Refining a minibinder against Sulfurovum cytochrome c

The starting design was a helical minibinder of 69 residues, with no reliably predicted position on its target, cytochrome c from Sulfurovum. All structures and binding effects described here were computed, not measured in a laboratory.

Target sequence: MTKMTKIVLASIVGLALSTTTASADAAKGQKLYAKFFKAPCGMTGAKFAGMKKGSEWNAGSLSAELGKCKNPDMTKNKPDLLDFVKAYSKDSGKVPAC

Starting design: SPNMDPDVLDLVRELVVAVIDQGKITSKAEAKRRLKARVRRGAAGKLSQKTINKIFDAIDYFVDAWFDS

In silico complex, binder last:
């Protein structure tokens, strides 16, 4: 059942992304963090992104930090979040509103 | 949060964000309607109604989170 559910949902997601360029976006990542990860992680996006220098953020380290949050099972492949944390990293000179 | 396989939840969240963003949807009710319609169409004859209803619950959870706060 779960395997078929994943296949069907992946197909539905693929159709929804049809002609849209699927590029990562720091602003979308900021909103994604605020809406889905701020509560589970227990900290603002400013604090979360500011934990590491831009060079220290990558898919692996992002997954590791998200894995410490209350809902670690939602840590997979978040390129928009990666762009967000890089844009607002410790050495970026920027602080997001969230 | 919904009690489902984490990979399934990740896919539902991805669907929710993609549909709301592409459609520039500003209403919870419209987002839920469009998302559930897409799932009904894509899952027809392939998934049980019990499974579809669990996916609908996850859609409700993520749409509410998206528009709240």
């Amino acid at each position: 059942m779960t395997k078929m559910t994943k296949i069907v949902l992946a197909s539905i997601v693929g159709l929804a992304l049809s002609t849209t360029t699927a590029s990562a976006d720091a602003a979308k990542g900021q909103k994604l963090y605020a809406k889905f990860f701020k509560a589970p992680c227990g900290m603002t996006g400013a604090k979360f992104a500011g934990m590491k220098k831009g060079s220290e953020w990558n898919a692996g380290s992002l997954s590791a930090e998200l894995g410490k949050c209350k809902n670690p099972d939602m840590t997979k492949n978040k390129p928009d979040l990666l762009d967000f944390v890089k844009a607002y990293s410790k050495d970026s000179g920027k602080v997001p509103a969230c | 949060s919904p009690n489902m396989d984490p990979d399934v939840l990740d896919l539902v969240r991805e669907l929710v964000v993609a549909v709301i963003d592409q459609g520039k949807i500003t209403s919870k009710a419209e987002a839920k309607r469009r998302l559930k319609a897409r799932v009904r169409r894509g899952a027809a004859g392939k998934l049980s109604q019990k499974t579809i209803n669990k996916i609908f619950d996850a859609i409700d959870y993520f749409v509410d989170a998206w528009f709240d706060s």

Each trial mutated the best design so far, called the template. The first combined D7L and E14P in the binder's first helix, where neither Asp7 nor Glu14 had an assignable partner. Predicted binding under these mutations was impaired, and they were dropped. The variant also lacked a clear placement, so contacts offered no explanation, although proline tends to disrupt a helix.

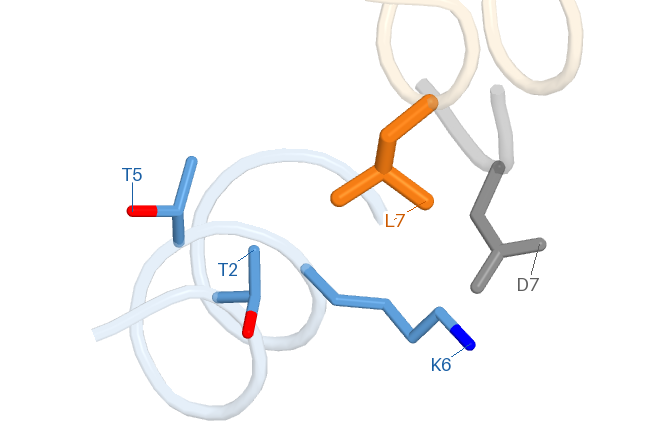
D7L near target Thr2, Thr5 and Lys6, with the old binder laid onto the new pose (old side chain gray, new one orange, target residues blue). Each close-up shows one of several predicted models, with close polar atoms joined by dashes; the text counts only contacts that most of the models share.

Trial 2 made R13F in the same helix, replacing an arginine with no defined contacts. The variant showed improved binding in the prediction and became the template. The binder now had a definite position, with Phe13 against target Leu32, Phe36, Met74 and Lys78. This largely hydrophobic patch probably suited a ring better than a positive charge, which the lysine would also repel.

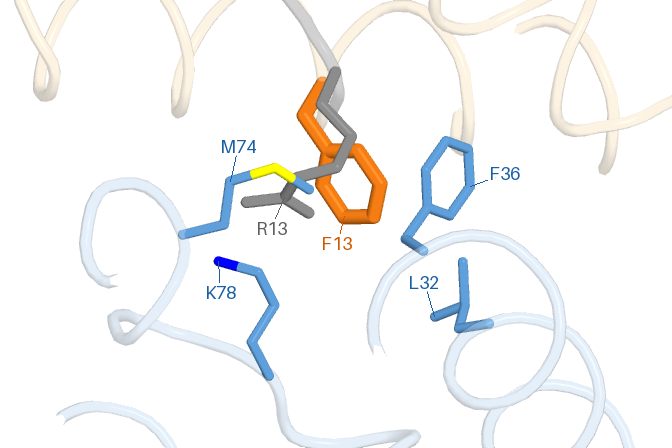
R13F with target Leu32, Phe36, Met74 and Lys78.

Trial 3 combined L15V, A18Y and L47F. In the first helix, Leu15 lay against target Ile12 and Val13, and Ala18 grazed target Leu17; the loop residue Leu47 met target Met4, Thr5 and Val8. For this combination, the model expected binding to fall, and the template was retained. The variant could not be placed reliably, perhaps because the reshaped side chains fitted the target's N-terminal helix poorly.

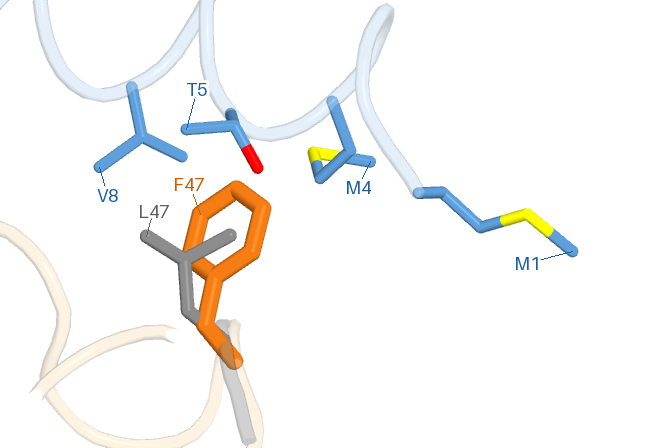
L47F, laid onto the earlier pose, beside target Met1, Met4, Thr5 and Val8.

Trial 4 made L9H in the first helix, where Leu9 rested on target Asp73. Following the mutation, the modelled complex was about equally stable, and leucine stayed. His9 touched the same aspartate, so its polar ring apparently added little.

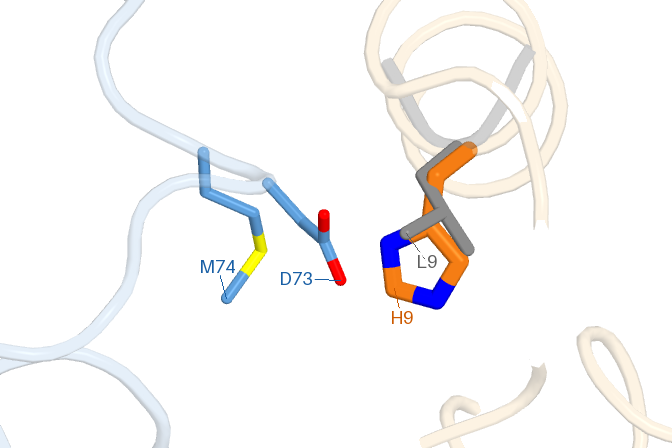
L9H with target Asp73 and Met74.

Trial 5 paired V39K with I55T. Val39, in the second helix, brushed target Ile12, while Ile55, in the third, packed against target Leu9. Predicted engagement of the target waned sharply, and the pair was discarded. No dependable arrangement remained. Introducing a charge and a hydroxyl at these nonpolar positions may have disturbed the interface or the binder's own core.

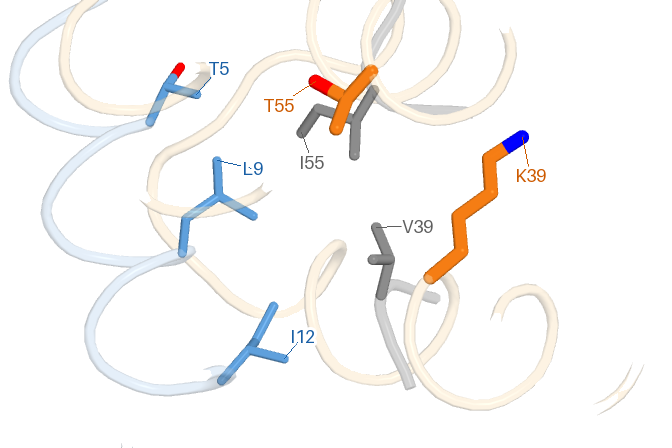
I55T and V39K, laid onto the earlier pose, near target Thr5, Leu9 and Ile12.

Trial 6 made F13Y at the hydrophobic patch and E14D next door, where Glu14 touched target Val13. According to the prediction, the variant bound much like the template, which was kept. Tyr13 held target Phe36, Met74 and Lys78 but not Leu32, and Asp14 still reached Val13. Binder Ala18 settled onto target Leu17, while binder Val12 left target Leu9 and binder Ser69 lost a hydrogen bond to target Lys35. These shifts may have offset one another.

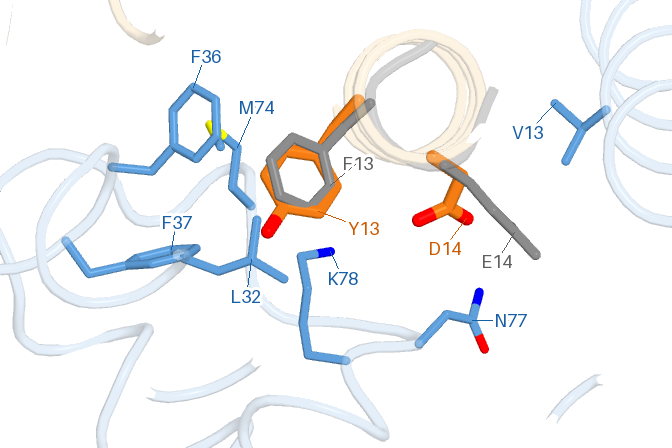
F13Y and E14D with target Val13, Leu32, Phe36, Met74 and Lys78.

Trial 7 combined F13M, again at the patch, with K54N, at a third-helix lysine lacking any lasting target contact. Computed binding under this pair was greatly improved, and both were carried forward. Met13 exchanged target Leu32 for Phe37, keeping the other partners, while Asn54 stayed off the interface. Binder Val17 gained target Phe36, binder Tyr61 hydrogen-bonded to target Asn71, and binder Asp21 moved its salt bridge from target Lys28 to Lys31, although the Ser69 bond was lost. Flexible methionine may have let the helices seat better.

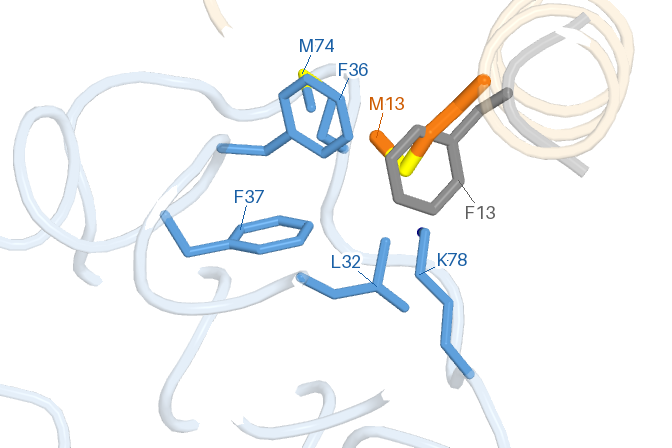
F13M with target Leu32, Phe36, Phe37, Met74 and Lys78.

Trial 8 made M13F alone, replacing the methionine that reached target Phe37. The variant showed greatly reduced predicted binding and was set aside. Phe13 returned to target Leu32, and the new contacts of binder Val17, Asp21 and Tyr61 vanished, although binder Val8 and Trp66 gained target Lys6 and Leu32, respectively. Since Asn54 remained, the comparison pointed to methionine as the source of the preceding gain.

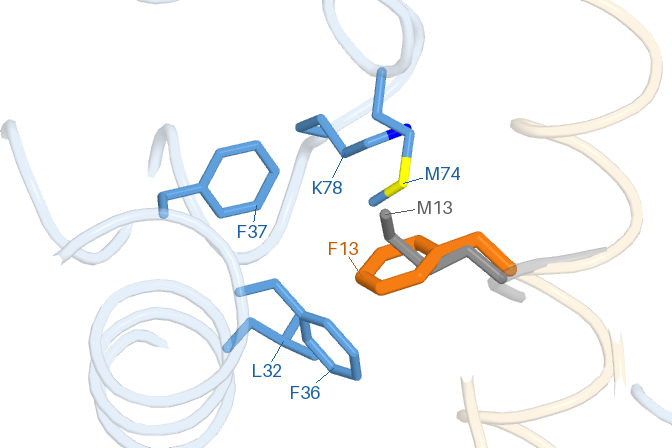
M13F among target Leu32, Phe36, Phe37, Met74 and Lys78.

Trial 9 made D21E and Q22K near the end of the first helix. Asp21 paired with target Lys31, and Gln22 only skimmed target Ala16 and Leu17. The model expected binding to rise, and this variant became the template. Glu21 kept the salt bridge, while Lys22 hydrogen-bonded to the backbone of target Ala16. Either that bond or the longer reach of glutamate could have helped.

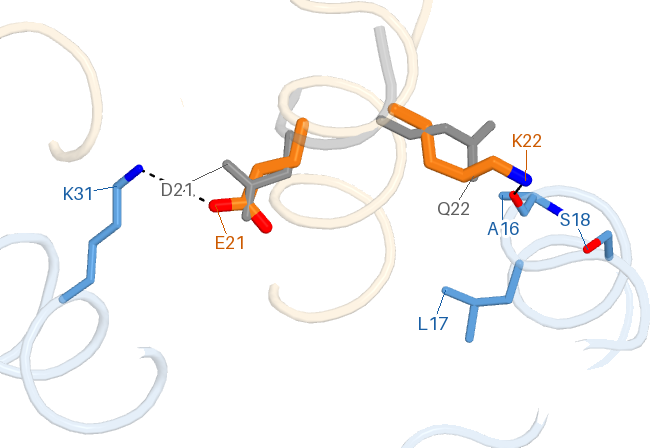
Q22K and D21E with target Ala16, Leu17, Ser18 and Lys31.

Trial 10 introduced L9W at the leucine beside target Asp73. Following this mutation, the complex was predicted to be more stable, and tryptophan was adopted. Trp9 lay against target Pro72 and Met74, while binder Asp5 and Val8 gained contacts with target Lys6 and Leu9, respectively. The broad indole probably covered nonpolar surface on the target loop that neither leucine nor histidine had reached.

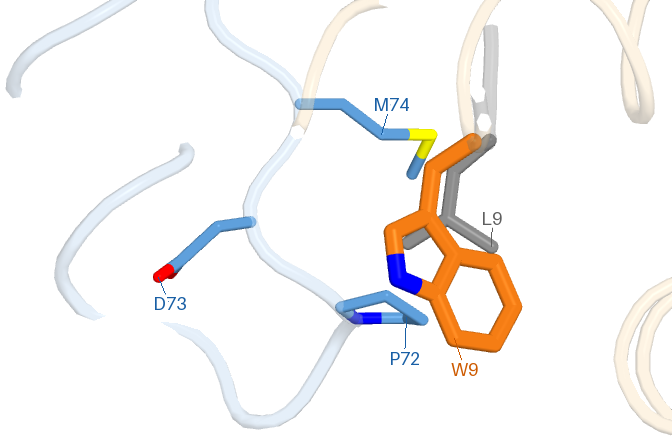
L9W with target Pro72, Asp73 and Met74.

Trial 11 made N54D, at an asparagine with no persistent target partner. Modelled engagement remained essentially unchanged, so Asn54 stayed. Binder Asp10 gained a hydrogen bond to target Thr75, but Asp54 itself formed no regular contact, which probably explained the tolerance.

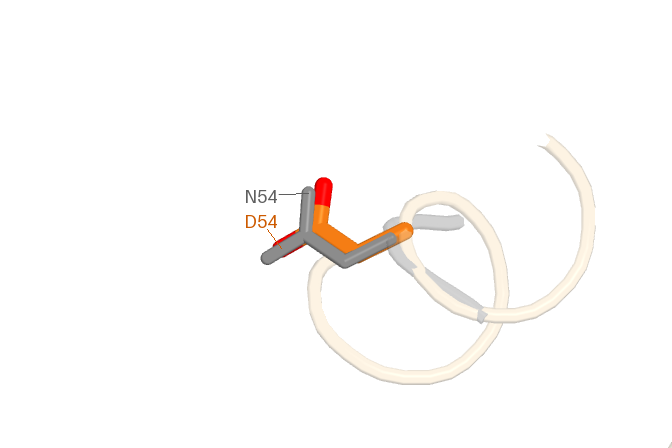
N54D, with no target residue close enough to be drawn.

Trial 12 applied M13F to the current template, in which Met13 touched target Phe36, Phe37 and Lys78. According to the prediction, the variant bound far worse, and methionine remained. Phe13 picked up target Leu32 and Met74 but missed Phe37. Binder Val12 gained target Leu9, whereas binder Trp9 and Tyr61 both lost target Pro72, suggesting that the rigid ring shifted the binder against that loop.

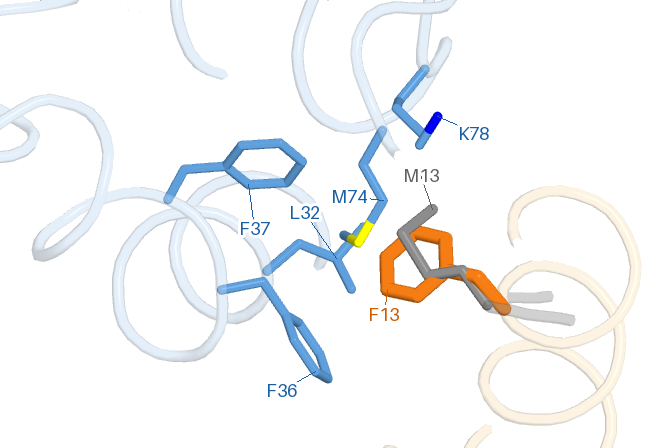
M13F beside target Leu32, Phe36, Phe37, Met74 and Lys78.

Trial 13 altered each helix with L11V, R38N and Y61K. Leu11 contacted target Lys6, Leu9 and Ala10; Arg38 grazed target Ile12 and Ala16; and Tyr61 rested on target Pro72. Predicted binding was severely impaired, and the set was rejected. Val11 kept only Leu9, Asn38 brushed Ile12, and Lys61 found no lasting partner. Binder Trp9 gained target Asp73, but binder Asp5 lost its packing and salt bridge with target Lys6, and binder Val8 left target Leu9. Thinner packing on both helix and loop was a plausible cause.

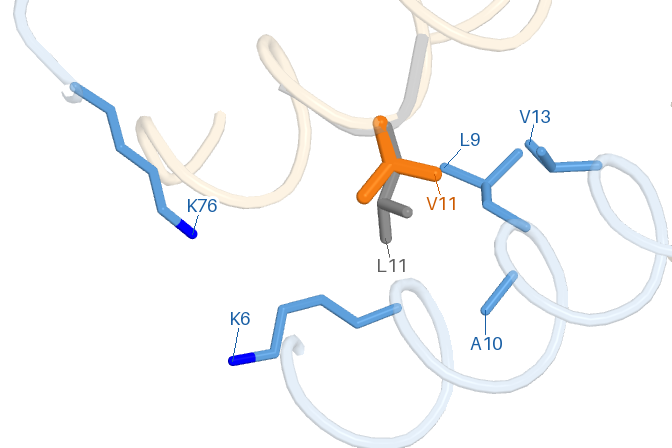
L11V with target Lys6, Leu9, Ala10, Val13 and Lys76.

Trial 14 combined M13F, R38I and F62L. Met13 occupied the patch, Arg38 lightly touched target Ile12 and Ala16, and third-helix Phe62 pressed on target Phe36 and Met74. The variant showed improved computed binding and became the template. Phe13 now reached target Leu32 and Phe37 together, along with Phe36, Met74 and Lys78. Leu62 kept its predecessor's partners, and Ile38 skimmed Ile12. Binder Trp9, Val17 and Glu21 added target Asp73, Leu32 and Lys28, respectively. Because positions 13 and 62 shared partners, the smaller leucine may have made room for the ring, though no variant isolated this effect.

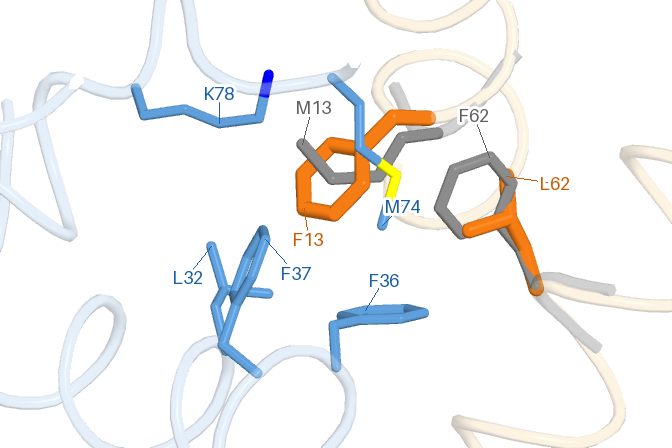
M13F and F62L with target Leu32, Phe36, Phe37, Met74 and Lys78.

Trial 15 made I38E, where Ile38 just reached target Ile12. The model expected binding to hold, and isoleucine was retained. Glu38 made the same glancing contact, and binder Lys22 gained a hydrogen bond to target Ser18. Position 38 seemed too peripheral for this change to matter much.

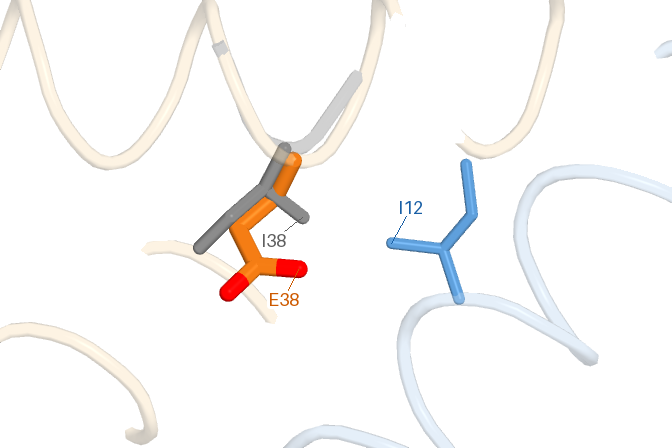
I38E with target Ile12.

Trial 16 combined W9L, F13M and W66Y. Trp9 covered target Pro72, Asp73 and Met74, and Phe13 filled the patch. Third-helix Trp66 lay against target Lys31, Lys35 and Phe36, its backbone hydrogen-bonded to Lys35. Following these mutations, the modelled complex was far less stable, and the template stood. The binder no longer had a trustworthy placement. Leu9 and Met13 had served together earlier, which cast suspicion on Tyr66, but they might also have left too little bulk alongside Leu62.

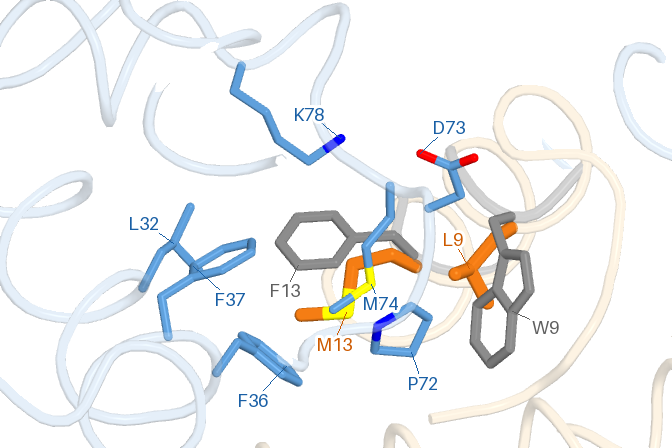
F13M and W9L, laid onto the earlier pose, near target Leu32, Phe36, Phe37, Pro72 and Met74.

Trial 17 paired L47S with W66R, replacing the leucine on target Met4, Thr5 and Val8 and the tryptophan on target Lys31, Lys35 and Phe36. Predicted engagement waned steeply, and neither was kept. No contacts could be assigned with confidence. Serine probably gave up hydrophobic packing, and arginine would have brought positive charge near the target lysines.

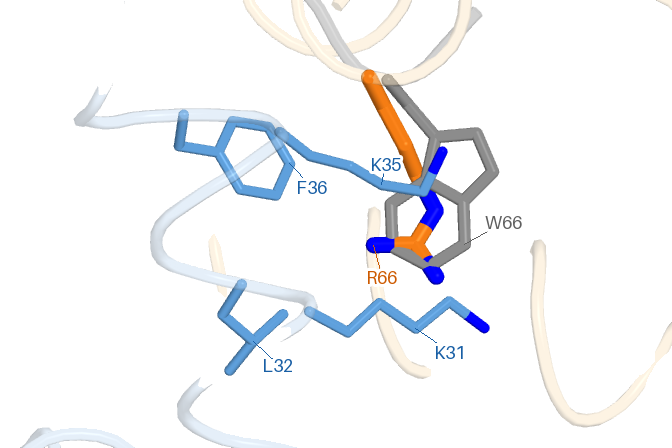
W66R, laid onto the earlier pose, near target Lys31, Leu32, Lys35 and Phe36.

Trial 18 made E14D and K46R, where Glu14 touched target Val13 and the loop residue Lys46 touched target Val8. According to the prediction, the variant bound about as well as the template, which stayed. Asp14 grazed target Val13 and Asn77, and Arg46 kept Val8. Both mutations preserved charge and apparently disturbed little.

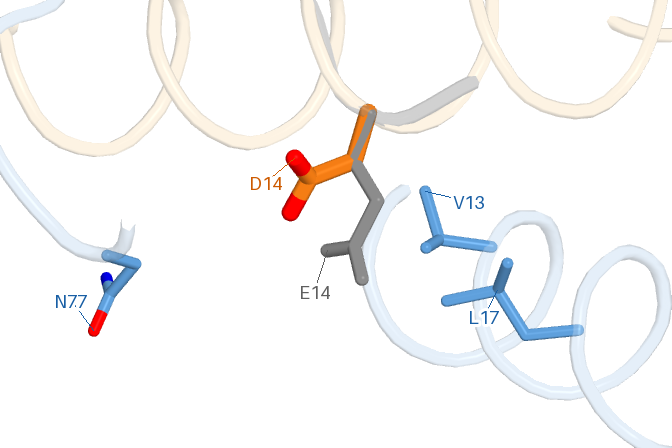
E14D with target Val13, Leu17 and Asn77.

Trial 19 made E21Q, at the glutamate bridging target Lys28 and Lys31. Predicted binding under this mutation was greatly impaired, and it was rejected. The variant had no well-defined position on the target. Glutamine is nearly the same size as glutamate but neutral, so the negative charge was probably what mattered.

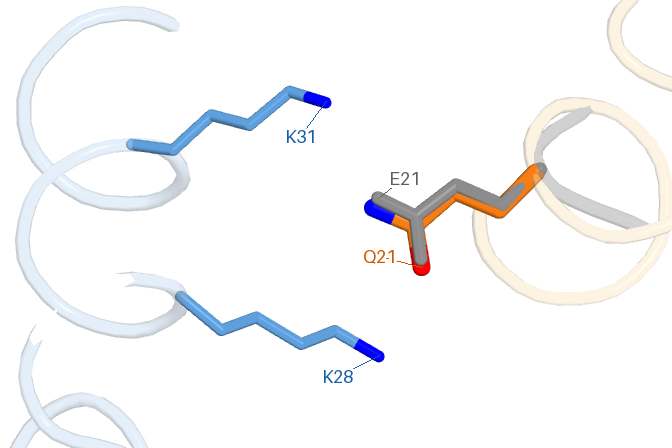
E21Q, laid onto the earlier pose, with target Lys28 and Lys31.

The best design was therefore that of trial 14, carrying L9W, R13F, D21E, Q22K, R38I, K54N and F62L. It had a confidently modelled interface and was predicted to bind far better than the starting design.

Final design: SPNMDPDVWDLVFELVVAVIEKGKITSKAEAKRRLKAIVRRGAAGKLSQKTINNIFDAIDYLVDAWFDS

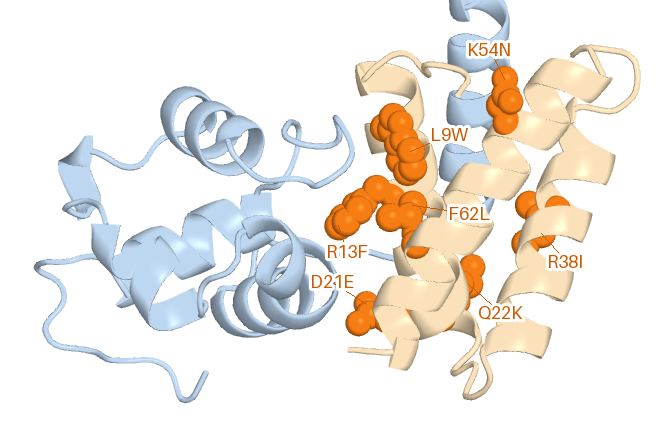
The final complex, with the target pale blue, the binder pale orange and side chains that differ from the start as orange spheres.

Overall, the predictions favored a hydrophobic residue at binder position 13, facing the patch around target Phe36 and Met74. Methionine did better alongside Phe62, while phenylalanine prevailed when Leu62 and Ile38 came with it. Around this center they favored tryptophan at position 9 against the target loop and an acid at position 21 for target Lys28 and Lys31. Binder Lys22 supplied hydrogen bonds, binder Trp66 covered target Lys35 and Phe36, and further salt bridges joined binder Asp5 and Asp7 to target Lys6 and binder Asp10 to target Lys78.

Along the target's N-terminal helix, the favored designs kept nonpolar binder Leu11, Leu15, Leu47 and Ile55, although these, like Tyr61 and Trp66, were changed only in combinations. Binder positions 38 and 54 tolerated substitution. The predictions argued against neutralizing position 21 or crowding the patch and, less directly, against proline within the first helix or polar and charged replacements for the hydrophobic contacts.